A tyrosine on a loop of the target, a glutaredoxin family protein, stands out in the site covered by this nanobody, with a leucine beside it and a pair of prolines nearby.

Target sequence: MAQDHLVSGEASLTAMQVFVYSKPDCHLCDELKAELAVLQAEVDFTWVERNILEDPALYERFRYLIPVLEIPNGPLLYPPHDRGQLREALLAAQESGNTR

Starting nanobody: EVQLVESGGGLVQAGGSLRLFCAASGFTGSIDFAAWLRQAPGKRREWVAYIISDGITNYADSVRDRFTISRDNAKNTVSLQMNSLKPEDTAIYFCAALEGDDFHHYGDPDSYDHWGQGTQVTVSS

Predicted structure:
């Protein structure tokens, strides 16, 4: 898997990295990213965007479901995306990933 | 030629239940993505629920925990079980489906390739 995307802000050894599955010209994808940017003020995470048109396996898996948010060690989240549900899922995954 | 035909609408008292059916024909394969939308008098058409061939489902907040979308691939039908009905659920309910490769807006009526005629659901108080 290529890791060529610039992530938002500074890299953190403890910051959780999530994945946004999307494509160009996707208004719902833009809305999810805007919500994630707001939530970064509350939860310490970054995201990497994956364009499903560039990977046939991702396309077949997600073509009807974008935008999809993948939280490592947590759920795959499908539309509709609600800020409260996103926040809860991110906080839960952050707690599960912490050794403290 | 793809056709979607809704049935199961009717008049029911608040707190009651109805089951809607959508029979599909004319697809070259199975329905990969299907949804129910509804339009109340004087309002815009709104998304209610979707189901994908993989069994993934999701619901509008106003109906979550009361409505259940399901499908029968052998009969090429999609259904919507509606429980604990409220007067606010009164609407024409439409079945919609995608046949094309690109769909990204489950809540946008213009995103769907095929529509049924609609079936009226009326919930009396």
């Amino acid at each position: 898997m290529a890791q060529d995307h610039l992530v938002s802000g500074e890299a953190s050894l403890t910051a959780m990295q999530v994945f946004v599955y999307s494509k160009p010209d996707c208004h719902l994808c833009d809305e999810l990213k805007a919500e994630l940017a707001v939530l970064q003020a509350e939860v310490d995470f970054t995201w990497v965007e994956r364009n499903i048109l560039e990977d046939p396996a991702l396309y077949e898996r997600f073509r009807y479901l974008i935008p999809v948010l993948e939280i490592p060690n947590g759920p795959l989240l499908y539309p509709p995306h609600d800020r409260g549900q996103l926040r809860e899922a991110l906080l839960a995954a952050q707690e599960s990933g912490n050794t403290r | 030629e793809v056709q979607l035909v809704e049935s199961g609408g009717g008049l029911v008292q608040a707190g009651g239940s109805l089951r809607l059916f959508c029979a599909a024909s004319g697809f070259t394969g199975s329905i990969d993505f299907a949804a129910w939308l509804r339009q109340a008098p004087g309002k815009r058409r709104e998304w209610v629920a979707y189901i994908i061939s993989d069994g993934i489902t999701n619901y509008a907040d106003s109906v979550r925990d009361r409505f259940t979308i399901s499908r029968d691939n052998a009969k090429n039908t999609v259904s919507l079980q509606m429980n604990s009905l409220k007067p606010e659920d009164t609407a024409i309910y439409f079945c919609a489906a995608l046949e094309g490769d690109d769909f990204h807006h489950y809540g946008d009526p213009d995103s769907y390739d095929h529509w049924g005629q609609g079936t009226q659901v009326t919930v009396s108080s």

Every structure and binding outcome here is a prediction, with no measured affinity behind it. Numbering runs sequentially along each chain, without an antibody scheme.

At the start, that tyrosine, target Tyr64, lies against binder Asp32, Phe33 and Leu98, and Asp32 also forms a salt bridge with target Arg63. CDR2 covers target Leu65, Tyr78 and Pro79, while CDR3 reaches target Leu28, Pro79 and Pro80. All mutations are in the binder, and each variant is made from the baseline, the best design so far.

## Variant 1

Tyr50→Asn/Ile56→Val/Phe103→Arg changes CDR2 and CDR3. Tyr50 touches target Leu65 and Pro79 and hydrogen-bonds to the Pro79 backbone, Ile56 meets target Leu65 and Tyr78, and Phe103 has no lasting partner. The variant scores below the starting design. It cannot be placed reliably on the target, and no single mutation can be blamed.

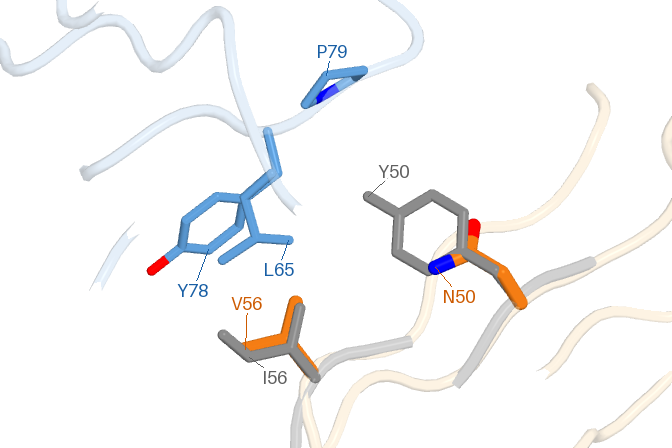
Tyr50→Asn/Ile56→Val laid onto the earlier pose by target Leu65, Tyr78 and Pro79, with old side chains gray, new ones orange and target residues blue. In every panel, a dashed line is a polar contact in that particular model; the text goes by what most predictions agree on, which may be fewer bonds.

## Variant 2

Asp102→His/His105→Tyr/Gly107→Asp falls within CDR3, where Asp102 grazes target Tyr59, His105 rests on target Leu28 and Gly107 makes no consistent contact. Predicted binding is greatly improved, and this becomes the baseline.

Tyr105 stays on Leu28, while His102 and Asp107 only brush the target. The pose shifts, however: binder Phe33 reaches target Leu65, Phe103 reaches target Lys23, and Asp101 hydrogen-bonds to target Tyr59. The Asp32 salt bridge and the Ile56 contact with Leu65 are lost. The gain may come from this reseating, though the mutations' shares are not separated here.

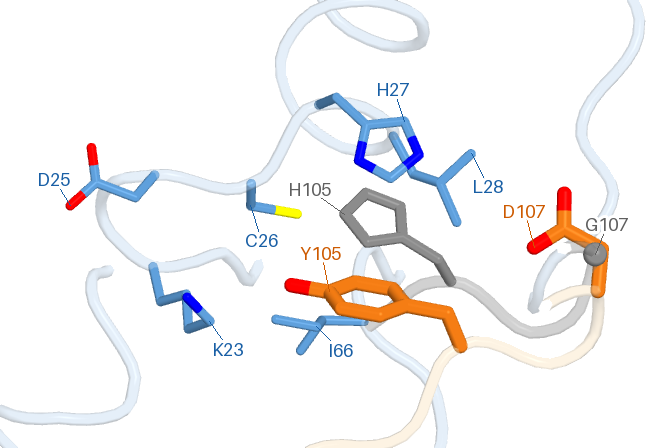
His105→Tyr/Gly107→Asp near target Lys23, Cys26, His27, Leu28 and Ile66.

## Variant 3

His102→Trp enlarges a residue that skims target Tyr59, Arg63 and Tyr64. The mutation is computed to be unfavorable. Trp102 itself only skims the two tyrosines. The Asp32 salt bridge returns, but Phe33 leaves target Leu65 and Asp101 now bonds to Tyr59 through backbone. The larger ring may disturb its neighbors without adding useful packing.

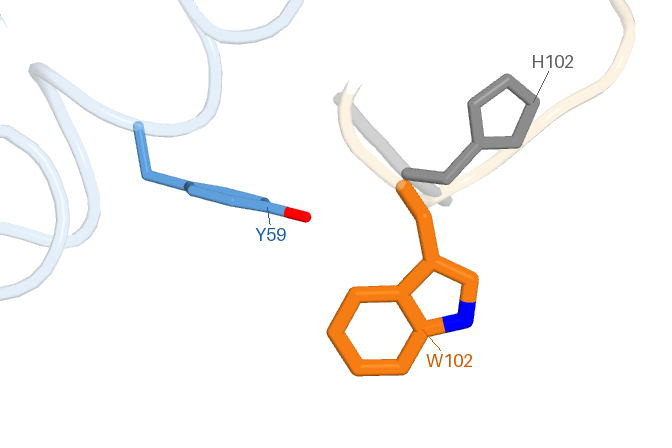
His102→Trp beside target Tyr59.

## Variant 4

Phe103→Tyr adds a hydroxyl to a CDR3 ring nestled among target Lys23, Ile52, Leu53, Tyr59, Arg63 and Ile66. Predicted binding is essentially unchanged, so the baseline stays. Tyr103 hydrogen-bonds to Lys23 but packs against only Lys23 and Arg63, so the polar gain plausibly offsets lost hydrophobic contact.

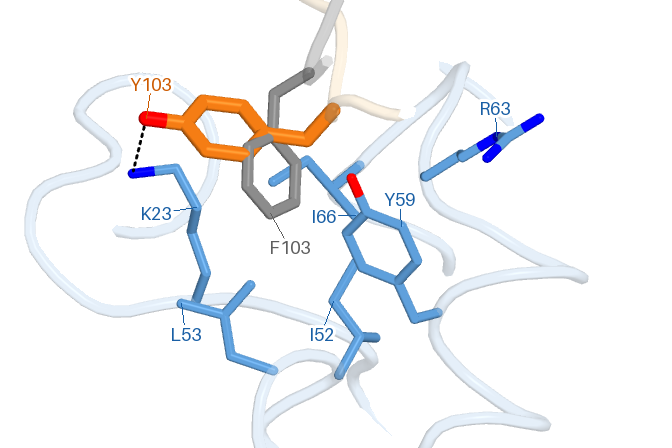
Phe103→Tyr among target Lys23, Ile52, Leu53, Tyr59, Arg63 and Ile66.

## Variant 5

His102→Asp restores the starting residue where histidine lightly touches target Tyr59, Arg63 and Tyr64. It scores about level with the baseline and is not kept. Asp102 makes the same light contacts, which suggests that Variant 2 owes its gain to Tyr105, Asp107 or both. The surrounding contacts change as they do with Trp102, so those shifts alone cannot explain tryptophan's penalty.

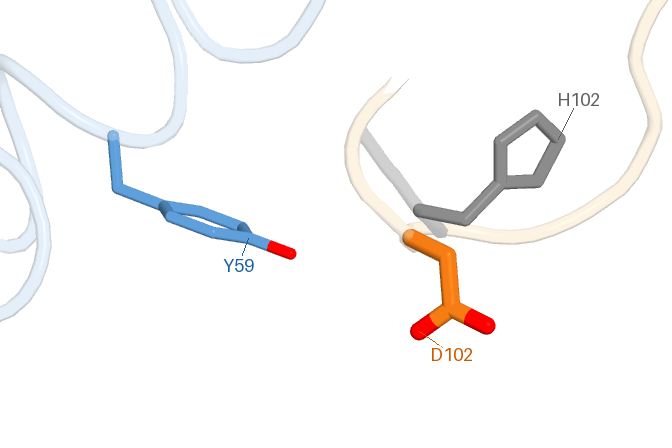
His102→Asp next to target Tyr59.

## Variant 6

Tyr50→Asn, now alone, replaces the CDR2 ring that lies on target Leu65 and hydrogen-bonds to the target Pro79 backbone. Predicted binding is sharply reduced, and no dependable pose emerges. Asparagine can donate a hydrogen bond, but is probably too short and polar to cover the leucine while reaching that backbone.

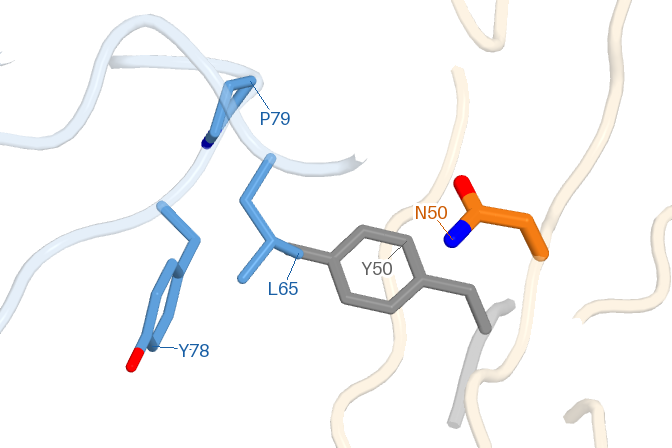
Tyr50→Asn with target Leu65, Tyr78 and Pro79.

## Variant 7

Phe33→Ile/Tyr50→Leu/Tyr106→Trp alters an aromatic residue in each CDR. Phe33 contacts target Tyr64 and Leu65, Tyr50 spans target Leu65 and Pro79, and Tyr106 covers target Leu28, Pro79 and Pro80. The variant scores far below the baseline, with an uncertain placement. Losing Tyr50 could be enough, since leucine cannot make its hydrogen bond, but the effects are not isolated.

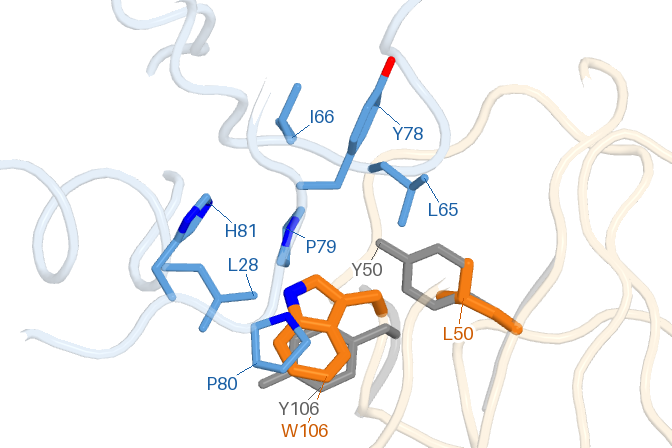
Tyr50→Leu/Tyr106→Trp laid onto the earlier pose near target Leu28, Leu65, Pro79 and Pro80.

## Variant 8

Asn58→Gln lengthens a CDR2 amide that hydrogen-bonds to the backbone of target Tyr78 and Pro79 and touches Pro80. The mutation is computed to be favorable and joins the baseline.

Gln58 keeps the Pro80 contact without those hydrogen bonds. The gains appear in CDR3, where Gly100 makes a backbone hydrogen bond with target Arg63, and Tyr105 bonds to target Lys23 and meets target Ile66. The longer side chain may let the nanobody settle in a way that suits CDR3.

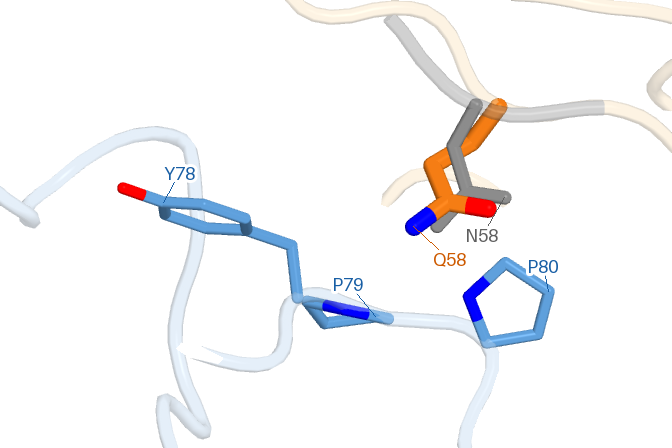
Asn58→Gln by target Tyr78, Pro79 and Pro80.

## Variant 9

His102→Gly removes the side chain from a residue that now has a backbone hydrogen bond with target Tyr59. Predicted binding is strongly reduced. That bond survives, but Asp101 loses its hold on Tyr59, and His104 loses its backbone pairing with target Arg63. Since aspartate is tolerated here on an earlier baseline, the likely cause is glycine's flexibility loosening the loop.

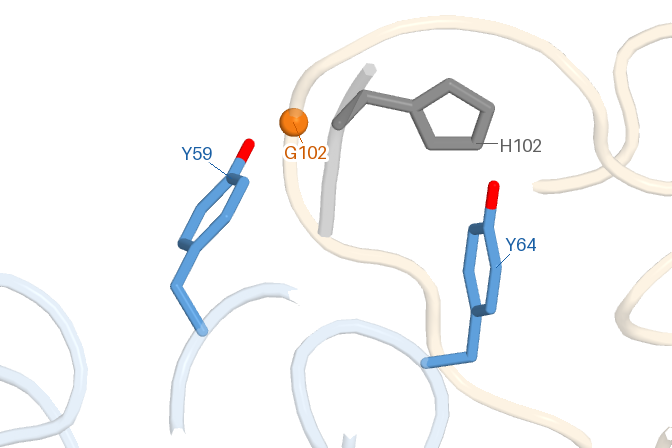
His102→Gly near target Tyr59 and Tyr64.

## Variant 10

Ile56→Met/Leu98→Ile/Tyr106→Ile changes residues that rest, respectively, on target Tyr78, on Tyr64, and across Leu28, Pro79 and Pro80. The combination is computed to be highly unfavorable. With no trustworthy pose, contacts cannot explain this, although a branched isoleucine may poorly replace a flat ring against prolines.

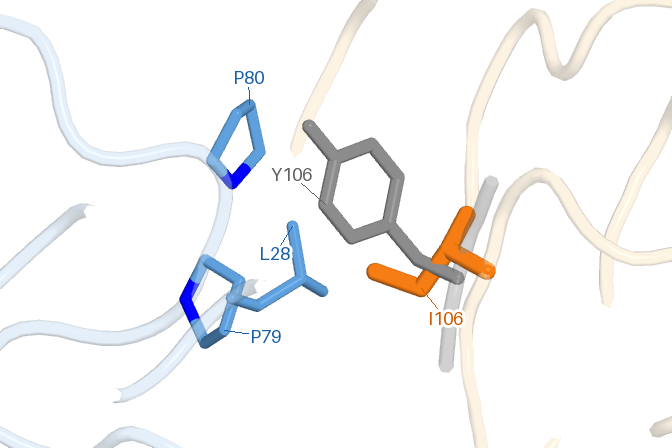
Tyr106→Ile laid onto the earlier pose by target Leu28, Pro79 and Pro80.

## Variant 11

Gln58→Phe/His102→Met/His104→Phe swaps polar side chains for hydrophobic ones. Gln58 touches target Pro80, His102 has its backbone bond with target Tyr59, and His104 pairs with the target Arg63 backbone while leaning on Tyr64. This scores far below the baseline. The modelled complex is too uncertain to show which mutation is responsible.

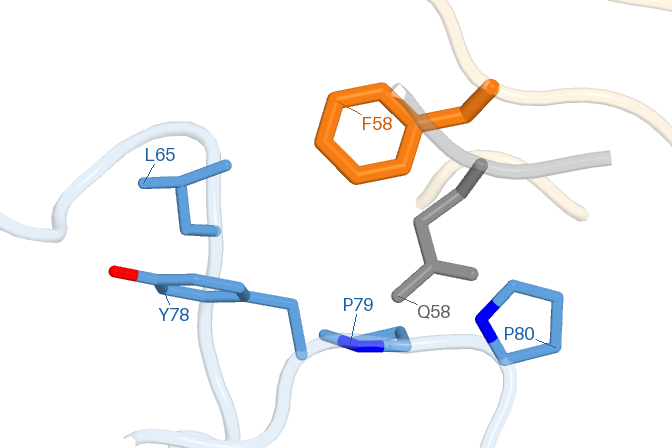
Gln58→Phe with target Leu65, Tyr78, Pro79 and Pro80.

## Variant 12

Glu99→Trp/His104→Val/Tyr105→Val reworks CDR3. Glu99 grazes target Tyr64, His104 engages target Arg63 and Tyr64, and Tyr105 bonds to target Lys23 while covering Cys26, Leu28 and Ile66. Predicted binding is greatly reduced.

Trp99 finds no stable partner, Val104 keeps only Tyr64, and Val105 keeps only Leu28, although binder Asp32 gains a hydrogen bond to Tyr64. The short valines probably give up too much of the interface, but their costs cannot be separated from that of Trp99.

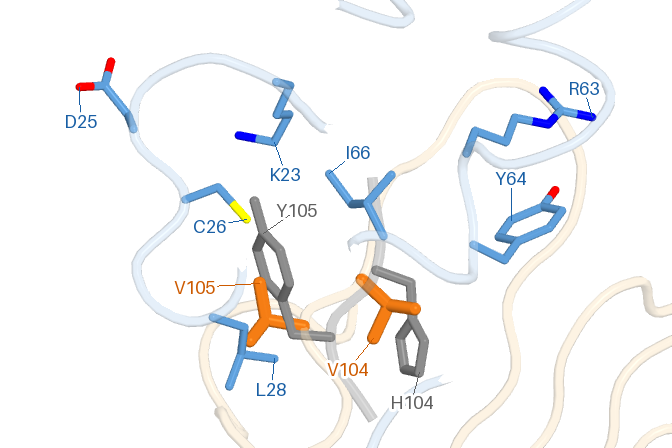
His104→Val/Tyr105→Val near target Lys23, Cys26, Leu28, Arg63, Tyr64 and Ile66.

## Variant 13

Phe103→Asp/Tyr105→Met/Tyr106→Met replaces the rings that meet the target's Ile52 and Leu53 pocket, its Cys26 and Leu28 patch, and its proline pair. The variant is computed to be very unfavorable and has no well-defined pose. Putting a charge in a largely hydrophobic pocket and shedding aromatic surface may both contribute.

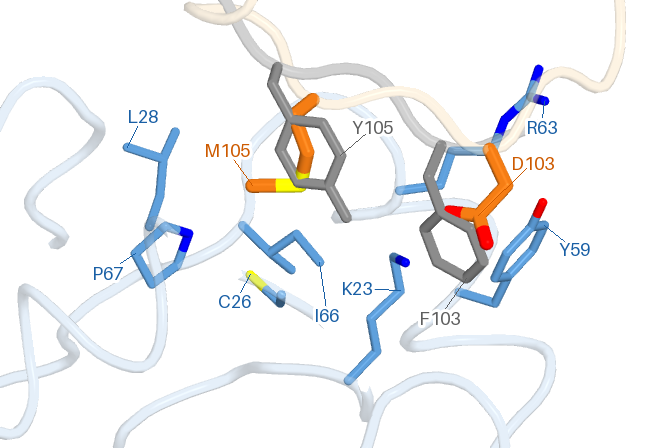
Phe103→Asp/Tyr105→Met among target Lys23, Cys26, Leu28, Tyr59, Arg63 and Ile66.

## Variant 14

Phe103→Tyr recurs, now alongside Gln58, with Phe103 still contacting target Lys23, Ile52, Leu53, Tyr59, Arg63 and Ile66. It scores far below the baseline.

Tyr103 keeps most of this packing, but both it and Tyr105 lose target Ile66, and Gly100 and His104 lose their backbone bonds with target Arg63. The loop as now seated seems to have no room for the hydroxyl. A mutation that is neutral on one baseline can be costly on another.

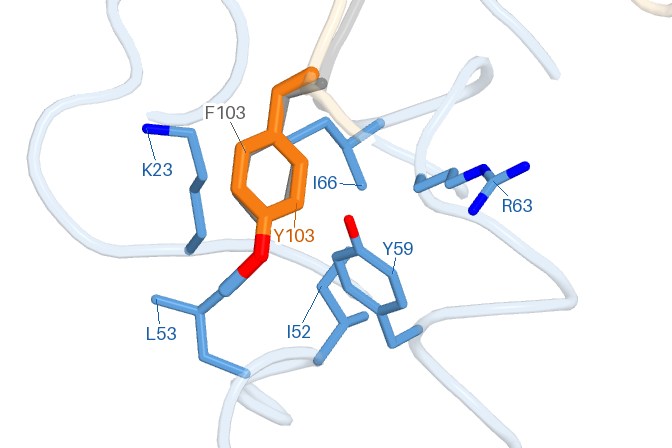
Phe103→Tyr surrounded by target Lys23, Ile52, Leu53, Tyr59, Arg63 and Ile66.

## Variant 15

Glu99→Asp shortens an acidic CDR3 residue in marginal contact with target Tyr64. Predicted binding is improved, and the mutation is carried forward. Asp99 touches Tyr64 just as faintly, so the contacts do not explain the gain. An effect on loop shape is possible.

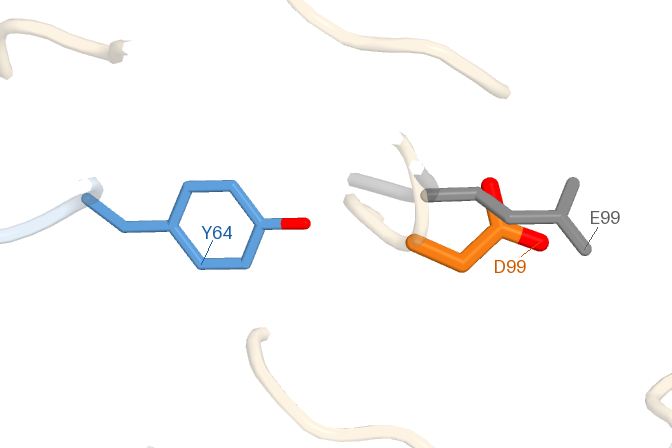
Glu99→Asp beside target Tyr64.

## Variant 16

Phe103→Ser puts a small polar group where the ring meets target Lys23, Ile52, Leu53, Tyr59, Arg63 and Ile66. The change is computed to be strongly unfavorable. Ser103 reaches only Lys23, and Gly100 loses its backbone bond with Arg63. The vacated hydrophobic pocket is the likely cause.

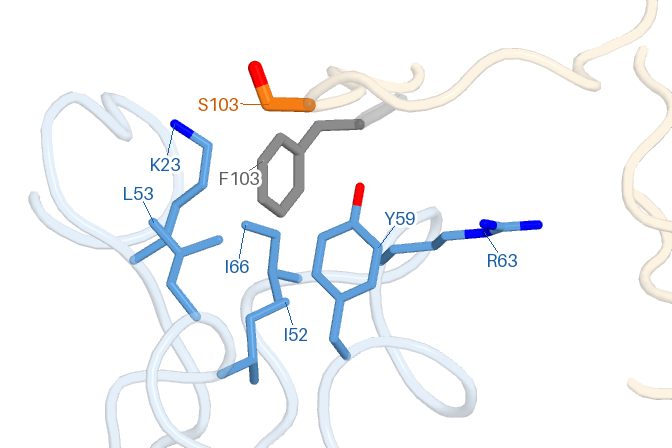
Phe103→Ser with target Lys23, Ile52, Leu53, Tyr59, Arg63 and Ile66.

## Variant 17

Gln58→Asn/Leu98→Ile/His102→Gly spans CDR2 and CDR3. Gln58 now bonds to the target Tyr78 backbone and touches both prolines, Leu98 rests on target Tyr64, and His102 brushes target Tyr59, Arg63 and Tyr64. The variant scores far below the baseline.

Asn58 bonds to the Tyr78 and Pro79 backbone, Ile98 keeps Tyr64, Gly102 makes backbone bonds with Tyr59 and Arg63, and binder Asp32 bonds to Tyr64. Yet Phe33 leaves target Leu65, and Gly100 and His104 lose backbone bonds with Tyr64 and Arg63, respectively. Variants 8 and 9 suggest that Asn58 and Gly102 both contribute.

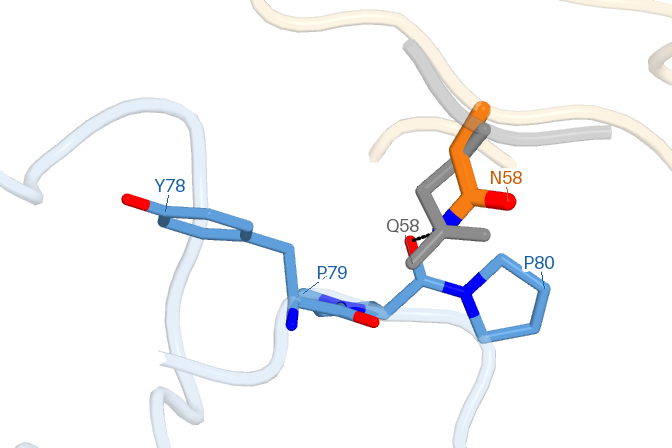
Gln58→Asn by target Tyr78, Pro79 and Pro80.

## What the predictions favor

The best design is Variant 15, which carries Asn58→Gln/Glu99→Asp/Asp102→His/His105→Tyr/Gly107→Asp. It scores far above the start, and its interface is predicted with confidence.

Final nanobody: EVQLVESGGGLVQAGGSLRLFCAASGFTGSIDFAAWLRQAPGKRREWVAYIISDGITQYADSVRDRFTISRDNAKNTVSLQMNSLKPEDTAIYFCAALDGDHFHYYDDPDSYDHWGQGTQVTVSS

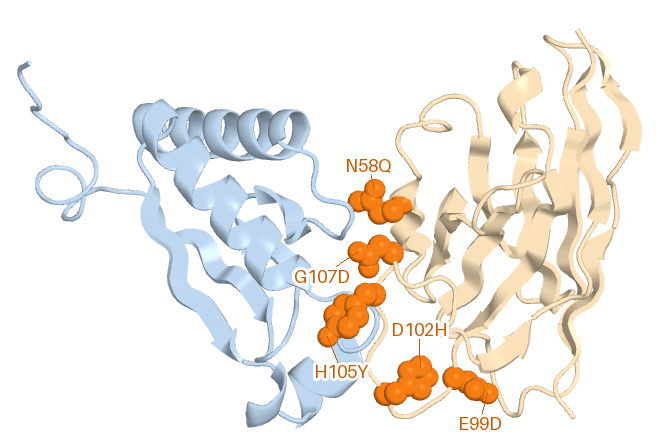
The final complex, with the target pale blue, the binder pale orange and side chains that differ from the start as orange spheres.

The predictions favor aromatic side chains on this target's hydrophobic patches. Single mutations support Phe103 in the pocket lined by target Ile52, Leu53, Tyr59 and Ile66, and Tyr50 between target Leu65 and the Pro79 backbone. Combined mutations and modelled contacts point to Tyr105 on target Lys23, Cys26 and Leu28, Tyr106 on the proline pair, and Phe33 and Leu98 around target Tyr64.

Polar contacts frame this core. Binder Gly100 and His104 make backbone bonds with target Arg63, Asp101 bonds to target Tyr59, and Asp107 to target His27. Length matters too, with glutamine preferred to asparagine at binder position 58 and aspartate to glutamate at 99.

The predictions disfavor asparagine at 50, glycine or tryptophan at 102, and a small polar residue at 103, where even tyrosine is costly once Gln58 is present.